# Side-chain swaps in a minibinder against an ArsR-family regulator

The target is an ArsR-family DNA-binding transcriptional regulator from Alphaproteobacteria: MTKPISTRICRSVGEASEFMKLIGNANRLAIVCYLMETEASVAALETQLGIVQPTLSQQLTELREAGVIAGRREGKTIVYRVNDPRVEELVHTLRGLFSGLDDVTGRAAMRTVPVDEMMFD

The starting design is an 80-residue minibinder: SDLDALNSWKAFLRGLRDRLREVAPEDYEELKDDINDVIDADPGEDDEPKINLLLAQILELLLAASRAVREAERRAAENQ

The site combines two mostly helical stretches of the target, V13 to L29 and E89 to F98, with nearby loops. It offers hydrophobic side chains such as M20, L94 and L97 alongside the charged K21, and the binder faces it with helices 1 and 3.

All structures and outcomes here come from computation, with nothing measured in the laboratory. Each trial makes swaps in the best binder so far, called the parent, and is compared with it.

## 1. N52→L

Binder N52, on helix 3, rests against target S17 and hydrogen-bonds to K21. With leucine, the design scores far below the parent. No reliable pose emerges, so new contacts cannot be read, but leucine's inability to hydrogen-bond to the lysine is a plausible cause.

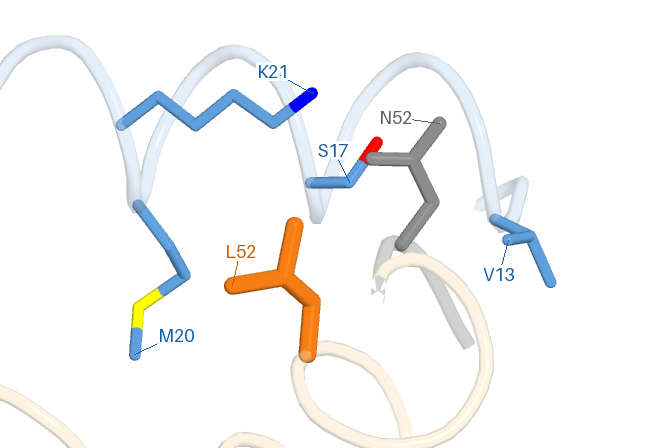
N52→L laid onto the parent's pose, with the old side chain gray, the new one orange and target S17, M20 and K21 blue. In every panel, a dashed line is a polar contact in that particular model; the description keeps to bonds found in a majority of the models.

## 2. L59→F/R67→K

On helix 3, binder L59 contacts target A16 and M20, while R67 only grazes target E89. The pair scores about level with the parent and is not kept. F59 meets target F19 and M20, and K67 has no lasting partner. Position 59 seems to have room for a ring.

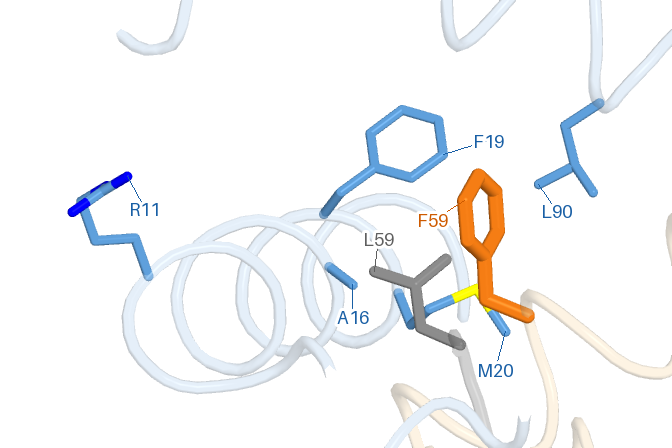
L59→F beside target A16, F19 and M20.

## 3. D2→L

Binder D2, at the start of helix 1, lies against target K21 and forms a salt bridge with it. This swap is expected to hurt. The pose shifts, and leucine still touches K21 but offers nothing to its charged tip, which probably explains the loss.

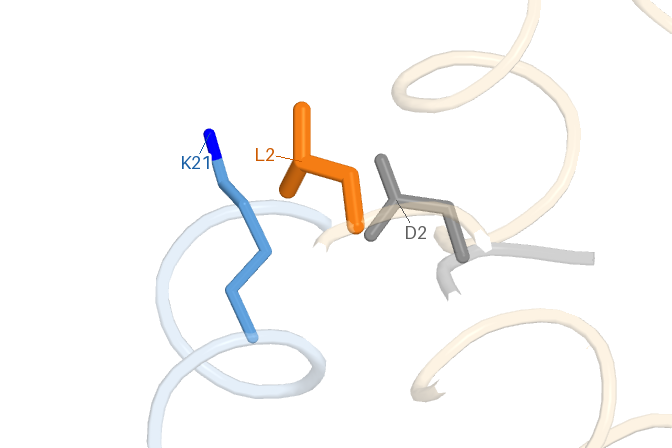
D2→L next to target K21.

## 4. S66→T

Binder S66, on helix 3, just brushes target T93. Threonine makes little predicted difference, so the parent stays. In a shifted pose T66 settles against T93, but the added methyl apparently contributes little.

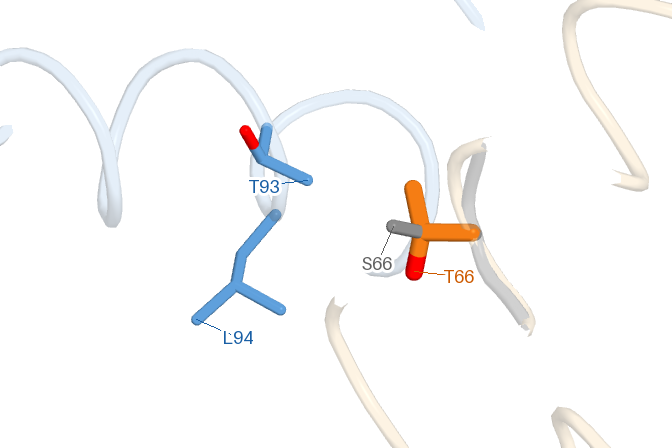
S66→T near target T93 and L94, with the old binder laid onto the new pose.

## 5. E60→M

Binder E60, on helix 3, forms a salt bridge with target R8. The variant roughly ties the parent and is set aside. The binder shifts and methionine contacts target S6, suggesting that the bridge is dispensable or that the new packing offsets its loss.

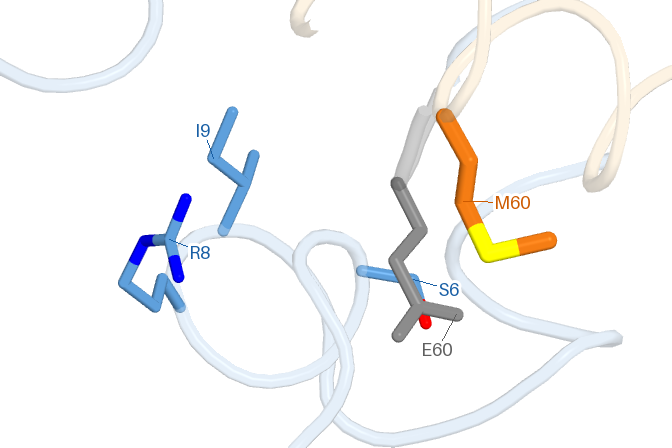
E60→M with target S6, R8 and I9.

## 6. L59→A

The binder's L59 sits against target A16 and M20. Alanine scores below the parent. The pose moves and only the M20 contact remains at this position, so a lone methyl is probably too short to fill the space.

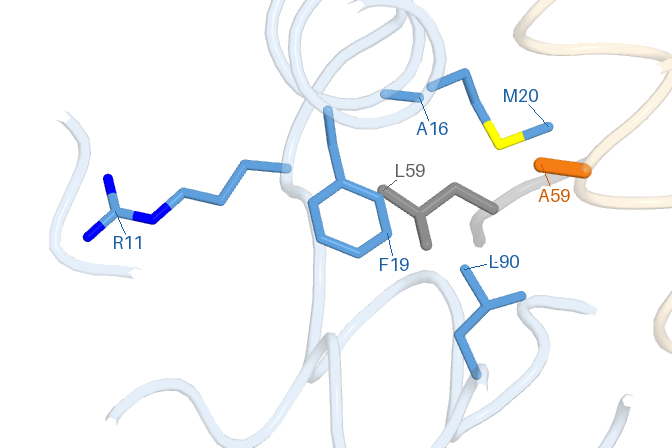
L59→A facing target A16, F19 and M20.

## 7. W9→I/L63→M

Binder W9, on helix 1, hydrogen-bonds to the target's M20 backbone and contacts M20, I23, G24 and L94. Binder L63, on helix 3, touches target I9. Together the swaps are expected to hurt.

In a shifted pose, the isoleucine retains only target M20 and G24, without the hydrogen bond, while M63 reaches target I5, I9, E89 and L90. Binder F12 and I58 lose hold of target L97 and M20, respectively. Losing the broad indole is a likely cause, though neither swap is tested alone.

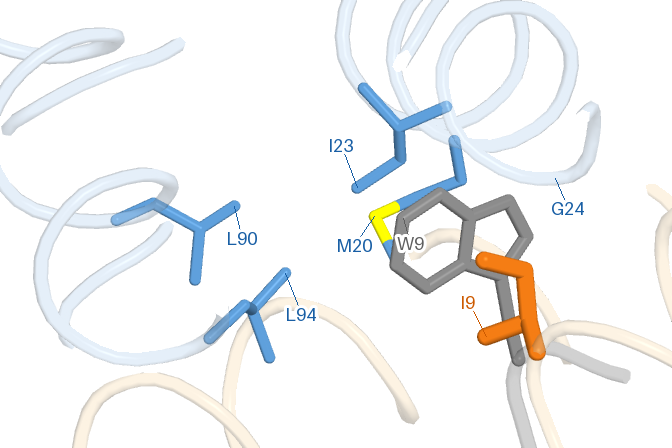
W9→I among target M20, I23, G24 and L94.

## 8. A56→W

Binder A56, on helix 3, touches target V13. Tryptophan is expected neither to help nor to hurt, and alanine stays. The pose adjusts and the ring covers target V13 and A16, so bulk seems tolerated here without reward.

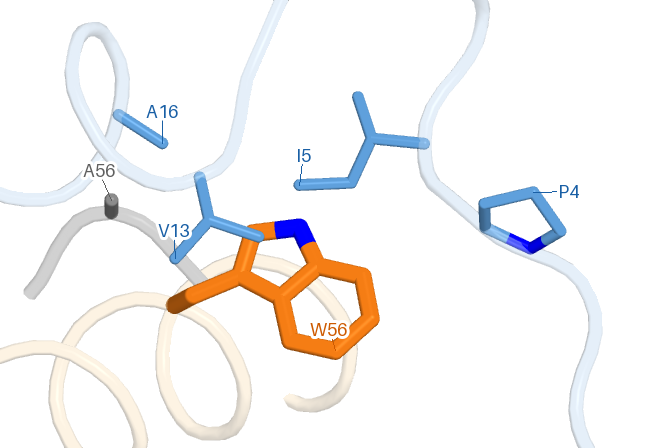
A56→W near target V13 and A16.

## 9. I58→R

Binder I58, on helix 3, leans on target M20. The arginine variant scores below the parent. R58 hardly reaches M20, although binder A5 gains contact with target K21 and binder S8 hydrogen-bonds to the target's G24 backbone. A charged group is probably a poor cover for methionine.

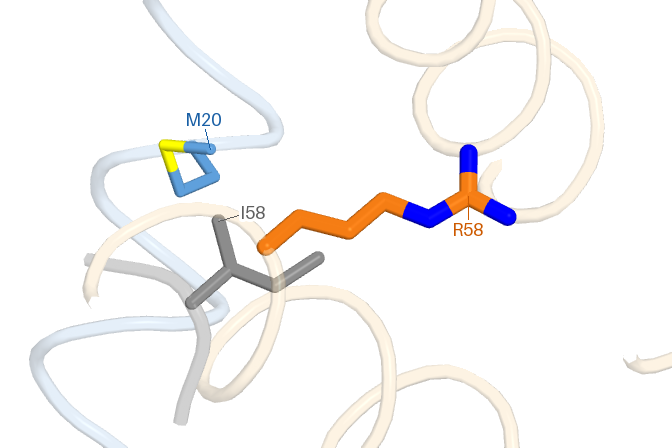
I58→R beside target M20.

## 10. L59→Q

Glutamine replaces the binder leucine that contacts target A16 and M20. The result is about even with the parent, which is retained. Q59 still touches M20, while binder W9 gains target L90 and binder F12 loses target L97. Since phenylalanine is also tolerated and alanine is not, reach may matter more than strict hydrophobicity.

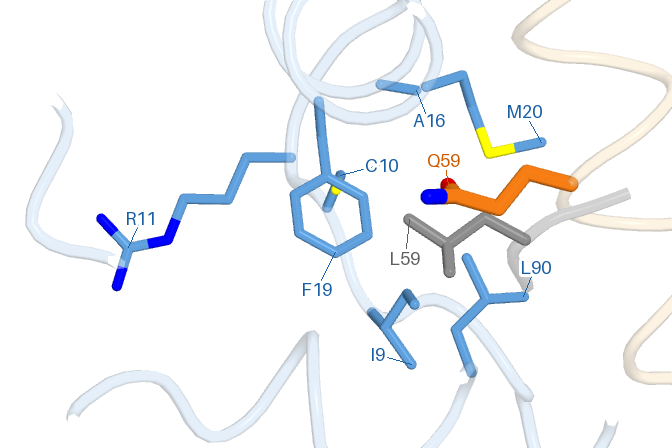
L59→Q with target A16, M20 and L90.

## 11. D2→S

Binder D2 pairs its negative charge with target K21. Serine scores above the parent, and this variant becomes the new parent. The pose shifts, with S2 touching K21 and hydrogen-bonding to it. Taken with leucine's result, this suggests that the position favors a small polar group and needs no charge.

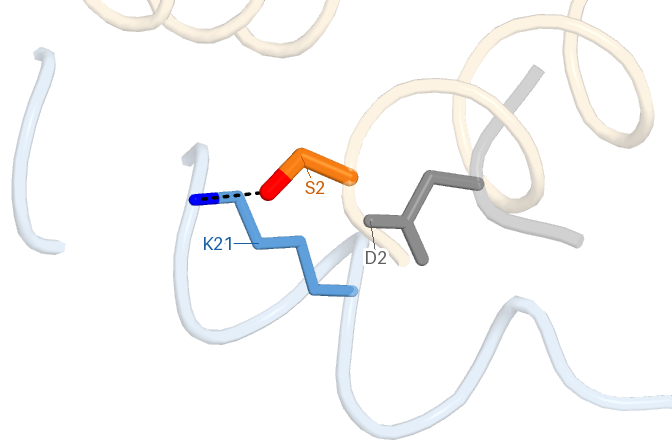
D2→S next to target K21.

## 12. S8→F/N52→D

Binder S8, on helix 1, touches target M119, while N52 contacts target S17 and hydrogen-bonds to K21. The combination is expected to help, and both swaps are carried forward.

F8 spreads across target G24, N25, A26 and L29. D52 keeps the S17 contact and forms a salt bridge with K21. Both the ring's coverage and the charge pairing could contribute, and this trial cannot separate them.

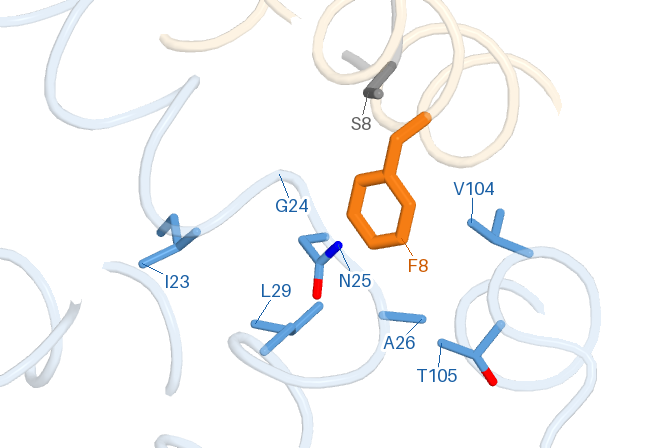
S8→F beside target G24, N25, A26 and L29.

## 13. F8→S/L63→S

In the parent, F8 covers target G24, N25, A26 and L29, and L63 contacts target I9 and T93. The double swap scores far below it. Neither serine holds a steady contact with the target. Stripping hydrophobic packing from both helices is the likely cause, with each swap's share unknown.

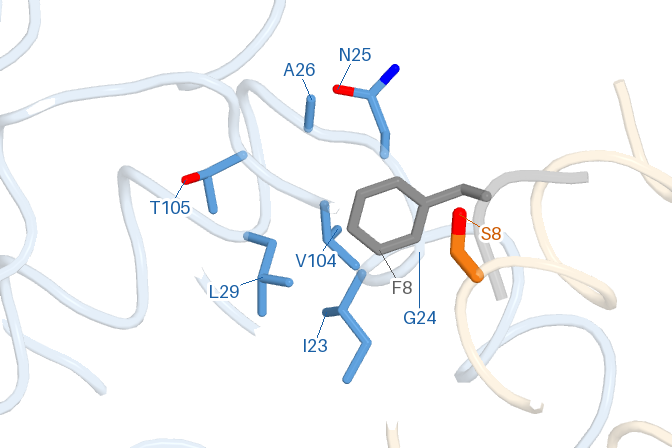
F8→S facing target G24, N25, A26 and L29.

## 14. E48→Q

Binder E48, on helix 3, makes a salt bridge to target K21. Glutamine scores much like the parent and is not adopted. Q48 only skims K21, while binder D52 gains a hydrogen bond to target S17. With D52 already pairing with the lysine, the charge at 48 may be redundant.

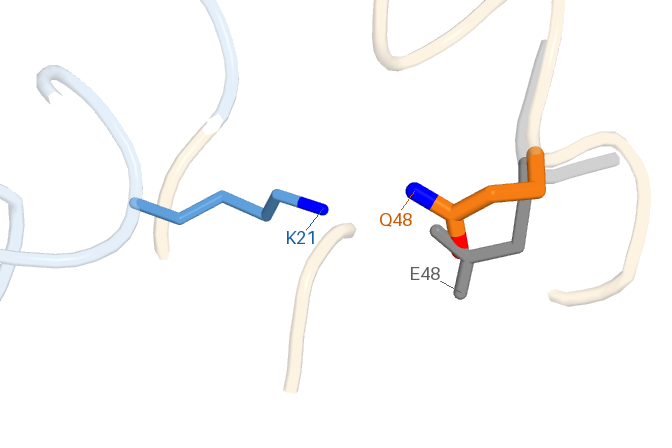
E48→Q near target K21.

## 15. A5→L

Binder A5, on helix 1, lies against target K21. Leucine is expected to hurt. It contacts target K21 and G24, but K21 loses its packing with binder S2 and its salt bridge with binder E48. The larger side chain may crowd the lysine away from its partners.

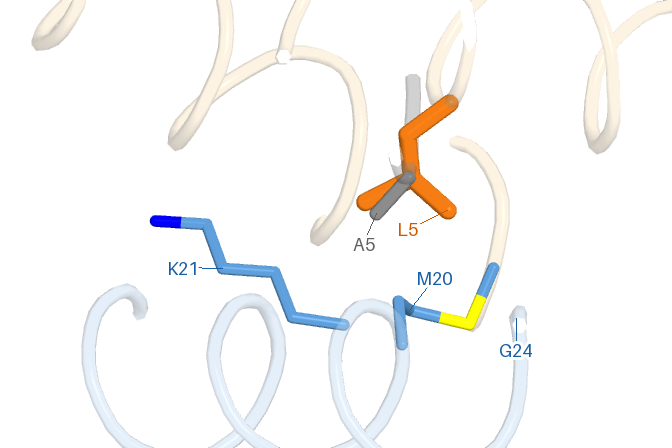
A5→L with target M20, K21 and G24.

## 16. F8→Q

The binder's F8 spans the target loop at G24 and N25 and the following helix at A26 and L29. With glutamine the design scores below the parent. Q8 keeps only G24, and this single swap suggests that the ring's broad coverage matters in its own right.

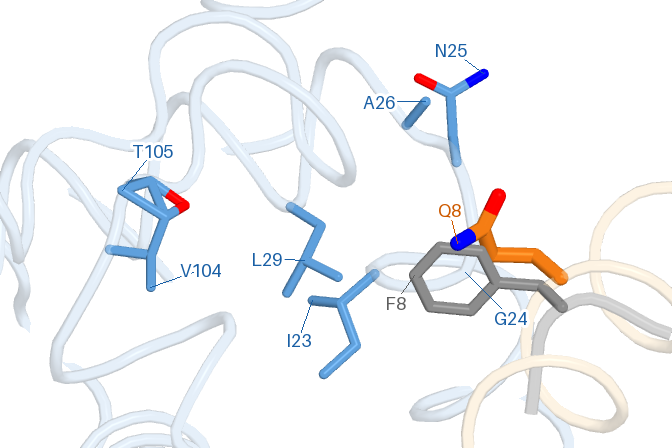
F8→Q alongside target G24, N25, A26 and L29.

## 17. L59→V

In the current parent, L59 contacts target I9 and M20. The swap to valine is expected to hurt. V59 touches only M20, and binder I58 loses its own contact with that methionine. Like alanine, valine probably lacks the necessary reach.

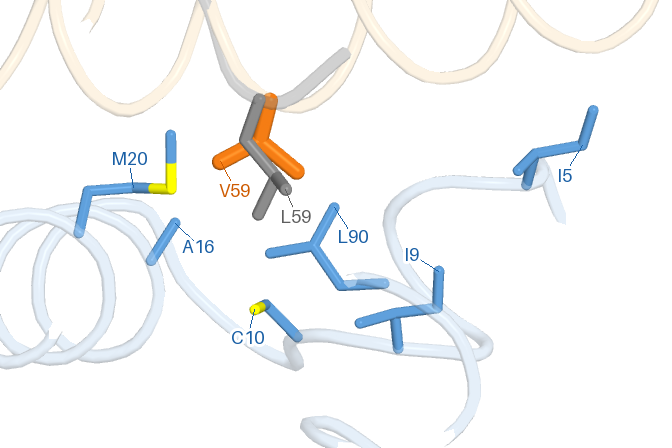
L59→V near target I9, A16 and M20.

## 18. L16→G

Binder L16, on helix 1, rests on target L97. Glycine scores above the parent and is kept.

G16 only grazes target L97 and F98, but binder R19 now hydrogen-bonds to the L97 backbone. Binder W9 gains target L90 and binder F12 gains target L29, while binder E60 loses target I5. Glycine usually destabilizes a helix, yet removing this side chain may let its neighbors settle closer to the target.

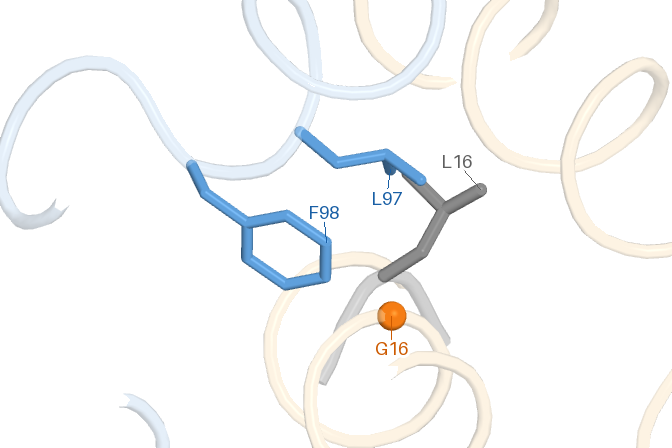
L16→G beside target L97 and F98.

## What the predictions favor

The best design carries D2→S/S8→F/L16→G/N52→D and scores far above the start, with a confidently predicted interface: SSLDALNFWKAFLRGGRDRLREVAPEDYEELKDDINDVIDADPGEDDEPKIDLLLAQILELLLAASRAVREAERRAAENQ

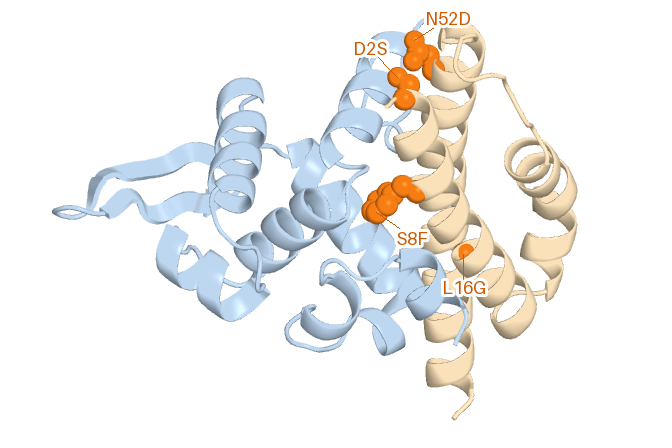
The final complex, with the target pale blue, the binder pale orange and side chains that differ from the start as orange spheres.

On binder helix 1, the predictions favor aromatic rings. F8 covers the target around G24 and L29, and W9 combines packing with a hydrogen bond to the target's M20 backbone. Glycine is preferred to leucine at 16, near target L97. Binder F12, R19, A65, S66, V69 and R70 line the target helix from H92 to F98, though their individual importance is largely untested.

Around target K21, the predictions favor polar partners: serine at binder position 2 and aspartate at 52, the latter introduced only alongside F8. Position 5 does better small, and the charge at 48 appears optional.

Over target M20, they favor hydrophobic I58 beside the untested L55, and a side chain of at least leucine's reach at binder position 59. The swaps tried at 56, 60 and 66 change little.

The binder changes to avoid are leucine at 2, 5 or 52, arginine at 58, short side chains at 59, and loss of the ring at 8 or, probably, at 9.